# Side-chain swaps in a minibinder against an arginine repressor

The target is an arginine repressor from Armatimonadota bacterium.

Target sequence: MSETKESRMALIRRLLINLEVPSQEALVRELTQAGFAVTQSSISRDLADIGVEKVRGRYVLRAATEAQVLGIHSARPAGPNLLVLRTSVGAAQVVAYKLDQLGLNEIVGTVAGDDTIFVATTGTEDQFLIMKALGLAEATRKGR

Starting binder sequence: PTKEEQAEYLEEFVIKGLAYGEKTKEEMLEELSKHPKYDRLAELYEEAEANKGTNEFPSIMFDIMDVINEGQ

Predicted starting complex, target first:
């Protein structure tokens, strides 16, 4: 396996989860010891790509949204009674099951296809509440 | 209260008013007037009210949330 950007970013994620990482220099050191040719500027770009922030002098992963945990990629209203969710191909039924387990009162019901979930809603207010609970604001807003 | 707590309070207030219908327009505008970006929030509030029941309503609500948090 070549030492790719994906392998490097996977190691960065593991280090952030398992270790307290106080600086980019510490990351450079750990990655260099693992055999990656890295610089502080390449690490800075990697951290921006992953979604990492520095809190109280340590690097931490930005919290995953519920959509990310479930595998929901996007949401789009289609009239006031239908919210259309997209998933990976073949994942929609499992995602819909997990979505139902959240117990969101705003969801009247779901129908899952292969990569698409139709969510029945009573109005656009409930669609907003569902999308906010899932953390999907950036993925679905028009004109952004 | 922290700036984050102030923003969370205003978000909840707006959700109660626009998504749940639990606040009057007067109450909404009074509370929004406390935010540094009131002019923009008042415009978005009017847009959200005009677009209840349309596909645009969720997007406008998220725009309001963004402006509330820009004042941090």
């Amino acid at each position: 396996m070549s030492e790719t950007k994906e392998s490097r970013m996977a190691l960065i994620r593991r280090l952030l989860i398992n270790l307290e990482v106080p600086s980019q220099e510490a990351l450079v050191r750990e990655l260099t010891q693992a055999g990656f040719a890295v610089t502080q500027s390449s690490i800075s770009r990697d951290l921006a790509d992953i979604g990492v922030e520095k809190v109280r002098g340590r690097y931490v992963l930005r919290a995953a949204t519920e959509a990310q945990v479930l595998g929901i990629h996007s949401a789009r209203p289609a009239g006031p009674n239908l919210l259309v969710l997209r998933t990976s191909v073949g994942a929609a039924q499992v995602v819909a099951y997990k979505l139902d387990q959240l117990g969101l009162n705003e969801i009247v019901g779901t129908v899952a296809g292969d990569d698409t979930i139709f969510v029945a809603t009573t109005g656009t207010e409930d669609q907003f509440l569902i999308m906010k609970a899932l953390g999907l604001a950036e993925a679905t807003r028009k004109g952004r | 209260p922290t700036k984050e707590e102030q923003a969370e309070y205003l978000e909840e207030f707006v959700i109660k008013g626009l998504a749940y219908g639990e606040k009057t327009k007067e109450e909404m505008l009074e509370e929004l007037s406390k935010h540094p970006k009131y002019d923009r929030l008042a415009e978005l509030y009017e847009e959200a009210e005009a677009n209840k029941g349309t596909n645009e309503f969720p997007s406008i609500m998220f725009d309001i949330m963004d402006v509330i948090n820009e004042g941090q």

Nothing here was measured in a binding experiment: all structures and effects are computed predictions.

1. With leucine in place of Phe62, in the binder's fourth helix, predicted binding is improved. Phenylalanine lies against the target's Phe128, Met131, Lys132 and Ala137; leucine keeps the first three and trades Ala137 for Arg141. Binder Pro58 also gains target Pro77, Thr124 and Gln127, while Ile15 and Ala19 in the binder's first helix lose some contact. The smaller hydrophobic side chain may let the fourth helix settle more snugly. This variant becomes the baseline.

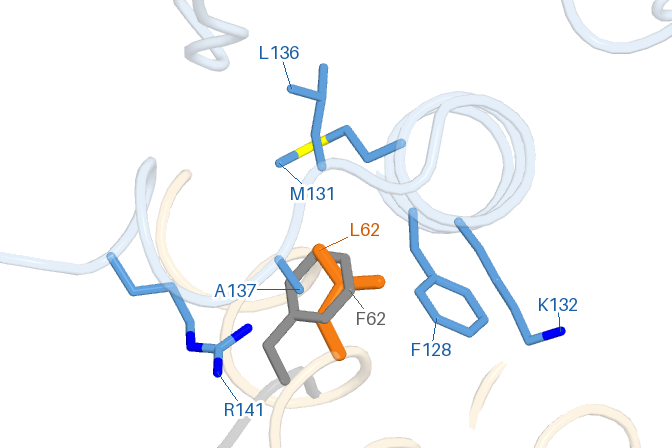
Leucine (new, orange) in place of Phe62 (old, gray), with target residues in blue, including Phe128, Met131, Lys132 and Arg141. These views use one predicted model apiece and draw its polar contacts as dashes; the text follows the consensus of the predictions, so the two can differ.

2. Isoleucine in place of both Leu62 and Asp66 is predicted to be strongly deleterious. Ile62 touches target Ala137 instead of Arg141. Asp66, a helical turn along, formed a salt bridge with Arg141, whereas Ile66 offers only a nonpolar contact with Ala137. The binder moves, and its Ser59 leaves Arg141 too. Losing the charge is a plausible cause, but the two swaps cannot be separated.

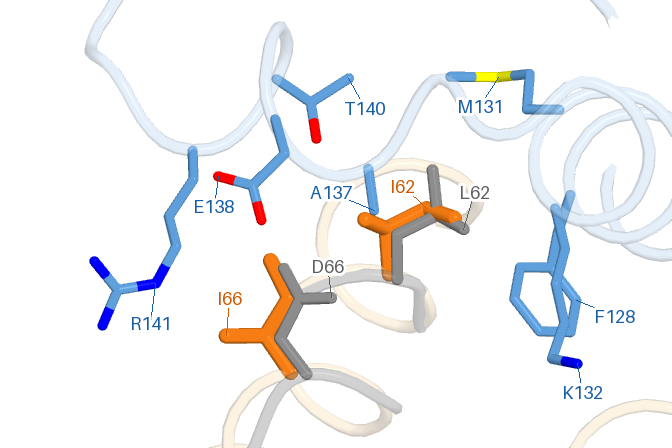
Isoleucine in place of Leu62 and Asp66, with target Phe128, Met131, Ala137 and Arg141.

3. Tyrosine in place of Pro58 is predicted to impair binding severely. This fourth-helix proline nestles among the target's Pro77, Thr124, Gln127 and Phe128, and a large aromatic ring probably cannot fit there. The variant cannot be placed reliably, so its contacts are unknown.

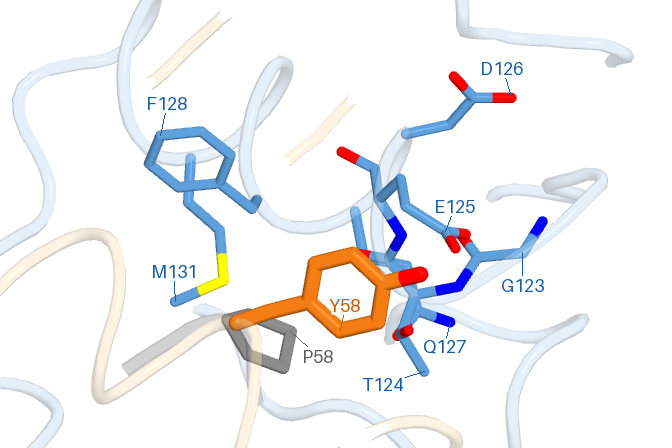
Tyrosine in place of Pro58, overlaid on the baseline pose, near target Thr124, Gln127 and Phe128.

4. With glutamine in place of Met61, the design is expected to be a much weaker binder. Methionine reaches from the fourth helix to the ring of target Phe128, and without it no dependable binding arrangement emerges. Glutamine is similar in length, but its polar amide is likely a poor partner for this hydrophobic surface.

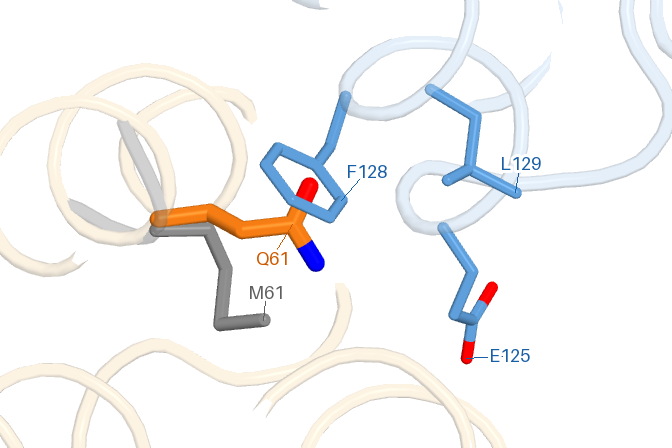
Glutamine in place of Met61, overlaid on the baseline pose, near target Glu125, Phe128 and Leu129.

5. Serine in place of Asp66 sharply reduces predicted binding. Aspartate pairs with target Arg141, though it also lies near the like-charged target Glu138. Short, uncharged serine holds no lasting contact, and the binder changes position. This single swap suggests that attraction to the arginine outweighs repulsion from the glutamate.

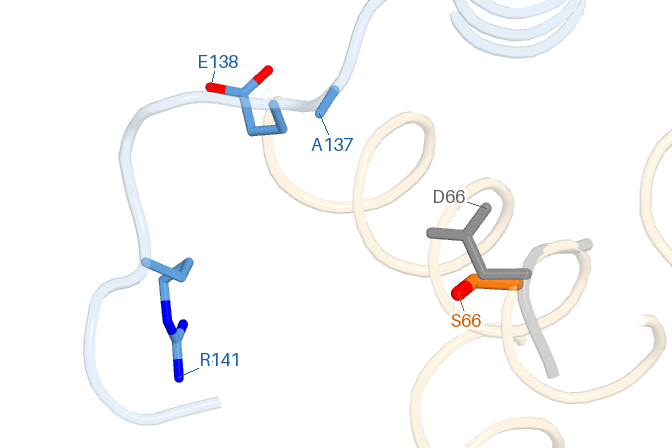
Serine in place of Asp66, with target Ala137, Glu138 and Arg141.

6. Tryptophan in place of Leu62 is predicted to be highly deleterious. Leucine fits among target Phe128, Met131, Lys132 and Arg141, but the tryptophan variant has no trustworthy placement. Since phenylalanine also fares worse than leucine, the space probably suits a compact side chain better than an aromatic one.

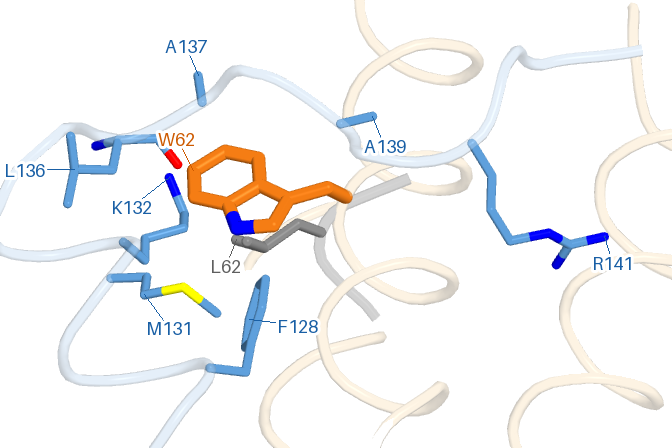
Tryptophan in place of Leu62, with target Phe128, Met131, Lys132 and Arg141.

7. With leucine in place of Lys3 and glutamine in place of Glu56, predicted binding is essentially unchanged. Lys3, in the first helix, only grazes target Arg56, and neither binder Glu56, in the fourth, nor either new residue holds a contact. Elsewhere, binder Ile15 regains target Lys132, and binder Glu47 replaces Asp66 as the salt-bridge partner of target Arg141, perhaps compensating for that loss. The baseline stays.

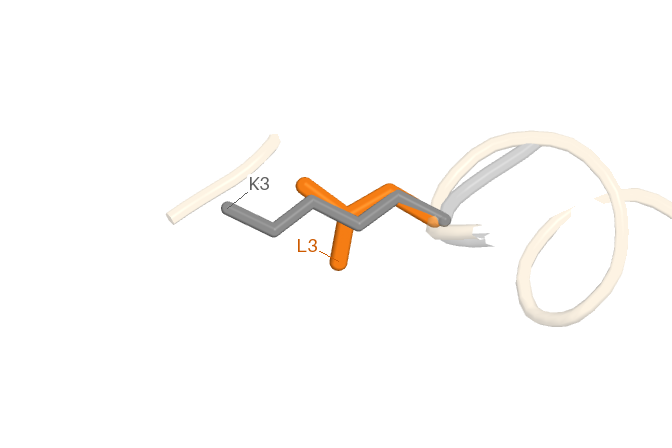
Leucine in place of Lys3, with the baseline overlaid on the new pose and no target residue near enough to draw.

8. Aspartate in place of Glu56 is predicted to be neutral. The swap shortens the side chain and keeps its charge. Neither version engages the target consistently, so there is little to gain or lose.

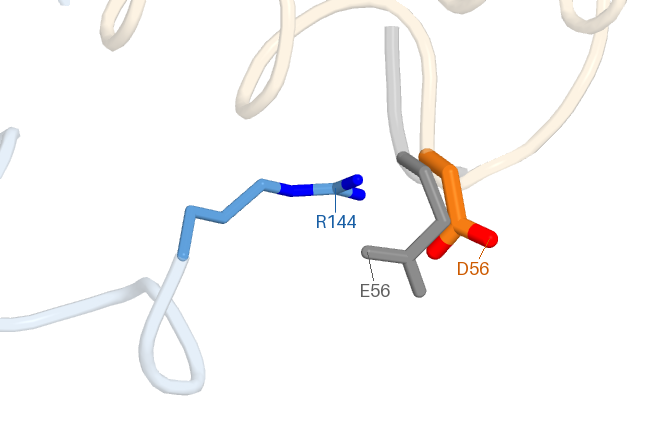
Aspartate in place of Glu56, with target Arg144.

9. Isoleucine in place of Lys3 leaves predicted binding about where it was. The faint contact with target Arg56 disappears and nothing replaces it. Together with variant 7, this suggests that position 3 contributes little.

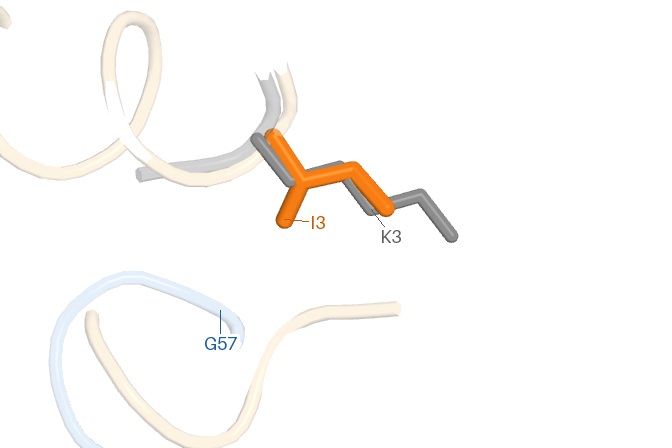
Isoleucine in place of Lys3, with the baseline overlaid on the new pose, near target Gly57.

10. Methionine in place of Glu47, together with tyrosine in place of Ser59, is predicted to improve binding. Glu47, in the third helix, merely brushes target Arg144, and methionine stays clear. Ser59, in the fourth, touches only target Arg141; tyrosine spans Pro77, Met131 and Arg141 and hydrogen-bonds to the Arg141 backbone. Its broad ring and hydroxyl make it the likelier contributor, although neither swap is tested alone. Both enter the baseline.

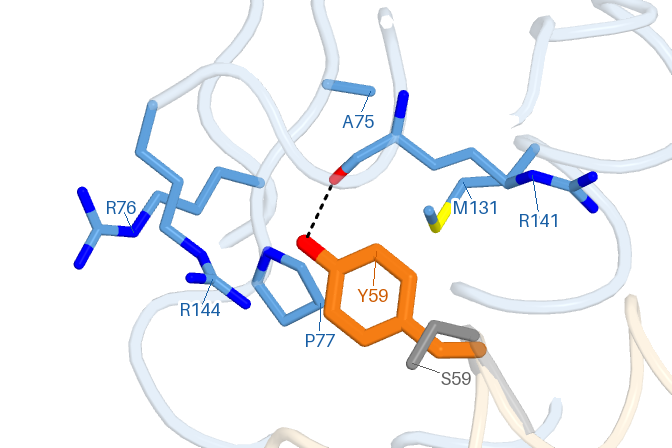
Tyrosine in place of Ser59, with target Pro77, Met131 and Arg141.

11. Predicted binding is greatly reduced with glutamate in place of Ala19 and isoleucine in place of Met61. Ala19, in the first helix, rests against target Glu125, where a glutamate could be repelled. Isoleucine remains hydrophobic but, being shorter and branched near the backbone, may not reach target Phe128 as methionine does. The variant's position is too uncertain to read contacts, and either swap could be responsible.

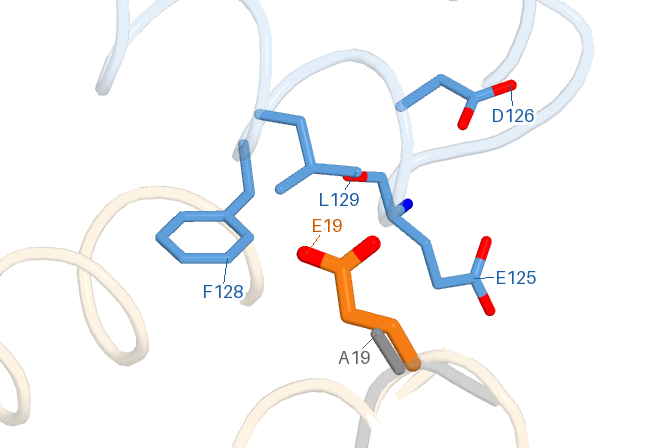
Glutamate in place of Ala19, overlaid on the baseline pose, near target Glu125, Phe128 and Leu129.

12. Aspartate in place of Glu56, now on the Tyr59 baseline, is predicted to be neutral. Neither acid has a regular partner on the target. Binder Tyr59 loses its hydrogen bond to the target Arg141 backbone at no evident cost, so that bond appears dispensable.

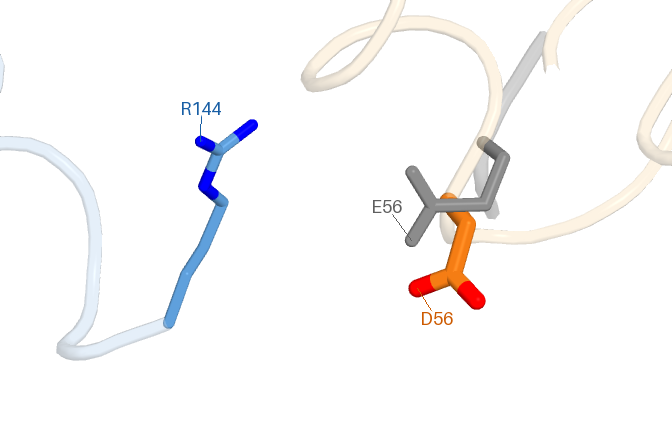
Aspartate in place of Glu56 on the Tyr59 baseline, with target Arg144.

13. Histidine in place of Asp63 is predicted to impair binding. This fourth-helix aspartate skims target Arg141, while histidine keeps no contact. Binder Leu62 loses Arg141, and Tyr59 loses its hydrogen bond while gaining target Thr140. Removing a negative charge near the target's arginines may matter more than the slight direct contact suggests.

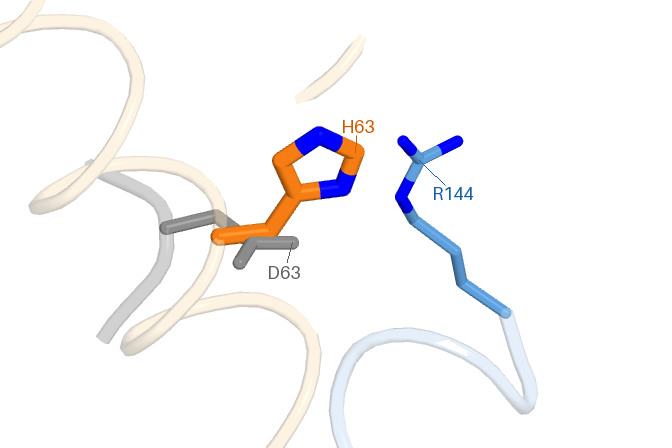
Histidine in place of Asp63, with target Arg144.

14. With methionine in place of Phe57, the design is expected to be a weaker binder. The ring, early in the fourth helix, covers target Thr124 and Glu125; methionine keeps only Thr124. Binder Glu56 gains a salt bridge with target Arg144, and Tyr59 touches that arginine but loses its hydrogen bond. The new contacts apparently cannot replace the flat ring's coverage.

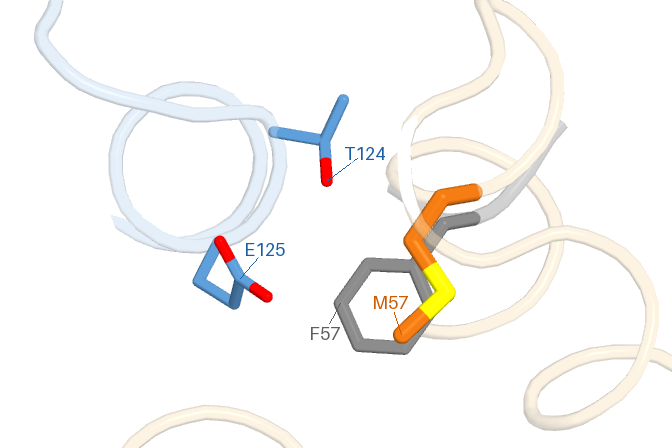
Methionine in place of Phe57, with target Thr124 and Glu125.

15. Tyrosine in place of Gly53, combined with methionine in place of Leu62, reduces predicted binding. In the binder's loop, tyrosine only grazes target Pro80 and Thr124, adding little to glycine's light touch on Thr124. Met62 exchanges target Arg141 for Ala137. Binder Lys52 gains a backbone hydrogen bond to target Thr124 and a salt bridge with Glu125, but binder Glu11, Ile15 and Pro58 lose target Lys132, Leu129 and Thr124, respectively. Neither swap can be singled out.

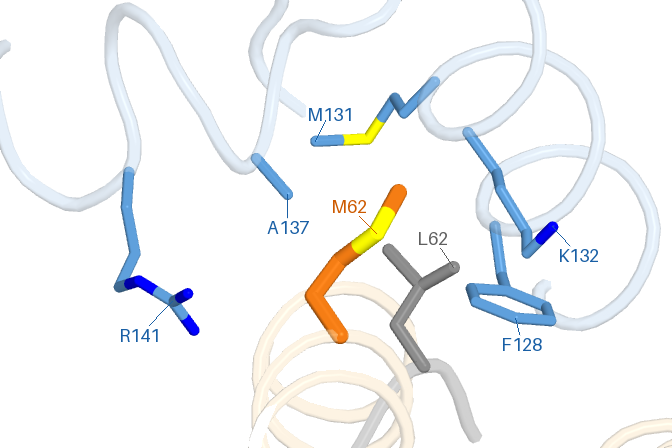
Methionine in place of Leu62, with target Phe128, Met131, Lys132, Ala137 and Arg141.

16. Glutamate in place of Asp66 leaves predicted binding roughly unchanged. The salt bridge to target Arg141 lapses, as do Leu62's contact and Tyr59's hydrogen bond from the binder to that residue. The contacts do not explain this tolerance. Given serine's result on the earlier baseline, negative charge nearby may matter more than a fixed salt bridge.

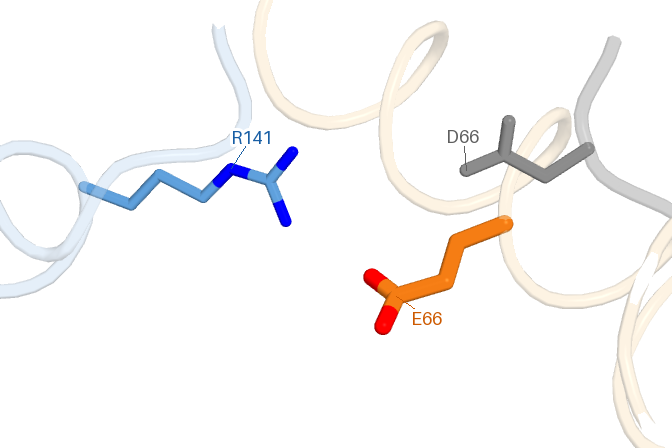
Glutamate in place of Asp66, with target Arg141.

17. Serine in place of Gly53 is predicted to be neutral. Both sit lightly against target Thr124. Binder Lys52 gains a backbone hydrogen bond to that threonine, while Pro58 loses contact with it and Tyr59 loses its hydrogen bond. The loop seems to accommodate a small side chain, and the baseline stays.

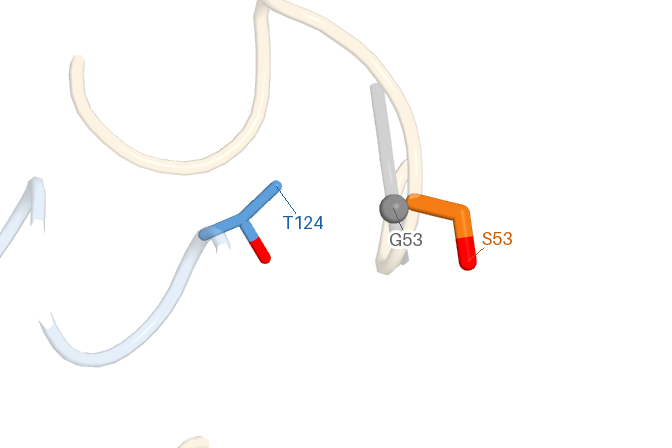
Serine in place of Gly53, with target Thr124.

18. Methionine in place of Ile15, with leucine in place of Asp66, is predicted to impair binding greatly. Ile15 lies against target Phe128 and Leu129, and Asp66 pairs with Arg141. The binder relocates, putting Met15 against target Leu82 and Leu66 against Val111, while its Tyr59 and Leu62 leave Arg141. The lost charge fits the other results at position 66, but methionine may contribute too.

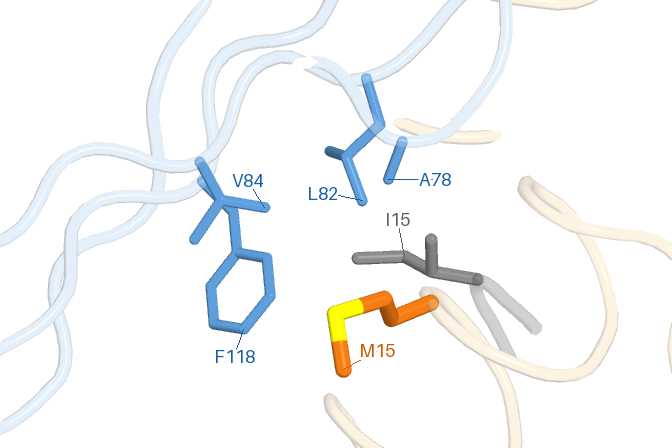
Methionine in place of Ile15, with the baseline overlaid on the new pose, near target Ala78, Leu82, Val84 and Phe118.

The best design overall is variant 10, carrying Met47, Tyr59 and Leu62. Its interface is modelled with confidence, and it is expected to be a stronger binder than the starting design.

Final binder sequence: PTKEEQAEYLEEFVIKGLAYGEKTKEEMLEELSKHPKYDRLAELYEMAEANKGTNEFPYIMLDIMDVINEGQ

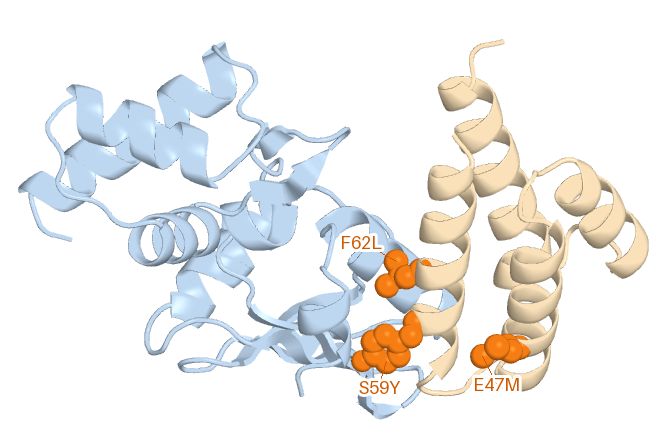
The final complex, with the target pale blue, the binder pale orange and side chains that differ from the start as orange spheres.

The predictions favor a close hydrophobic fit around target Phe128, made by binder Ile15, Pro58, Met61, Leu62 and Met65. They prefer compact proline at 58, flexible nonpolar methionine at 61 and leucine at 62. Aromatic rings suit the flanks: Phe57 over target Thr124 and Glu125, and probably Tyr59 across target Pro77, Met131 and Arg141.

They also favor acidic side chains facing the target's arginines: aspartate at 63, and aspartate or glutamate at 66. Binder Glu11 pairs with target Lys132, and binder Asn55 hydrogen-bonds to the target Gly79 backbone, though neither was varied. Binder positions 3 and 56 tolerate the swaps tried, and 53 accepts serine. The changes to avoid, by these predictions, are bulky rings at 58 or 62, a polar amide at 61, loss of the ring at 57 and loss of negative charge at 63 or 66.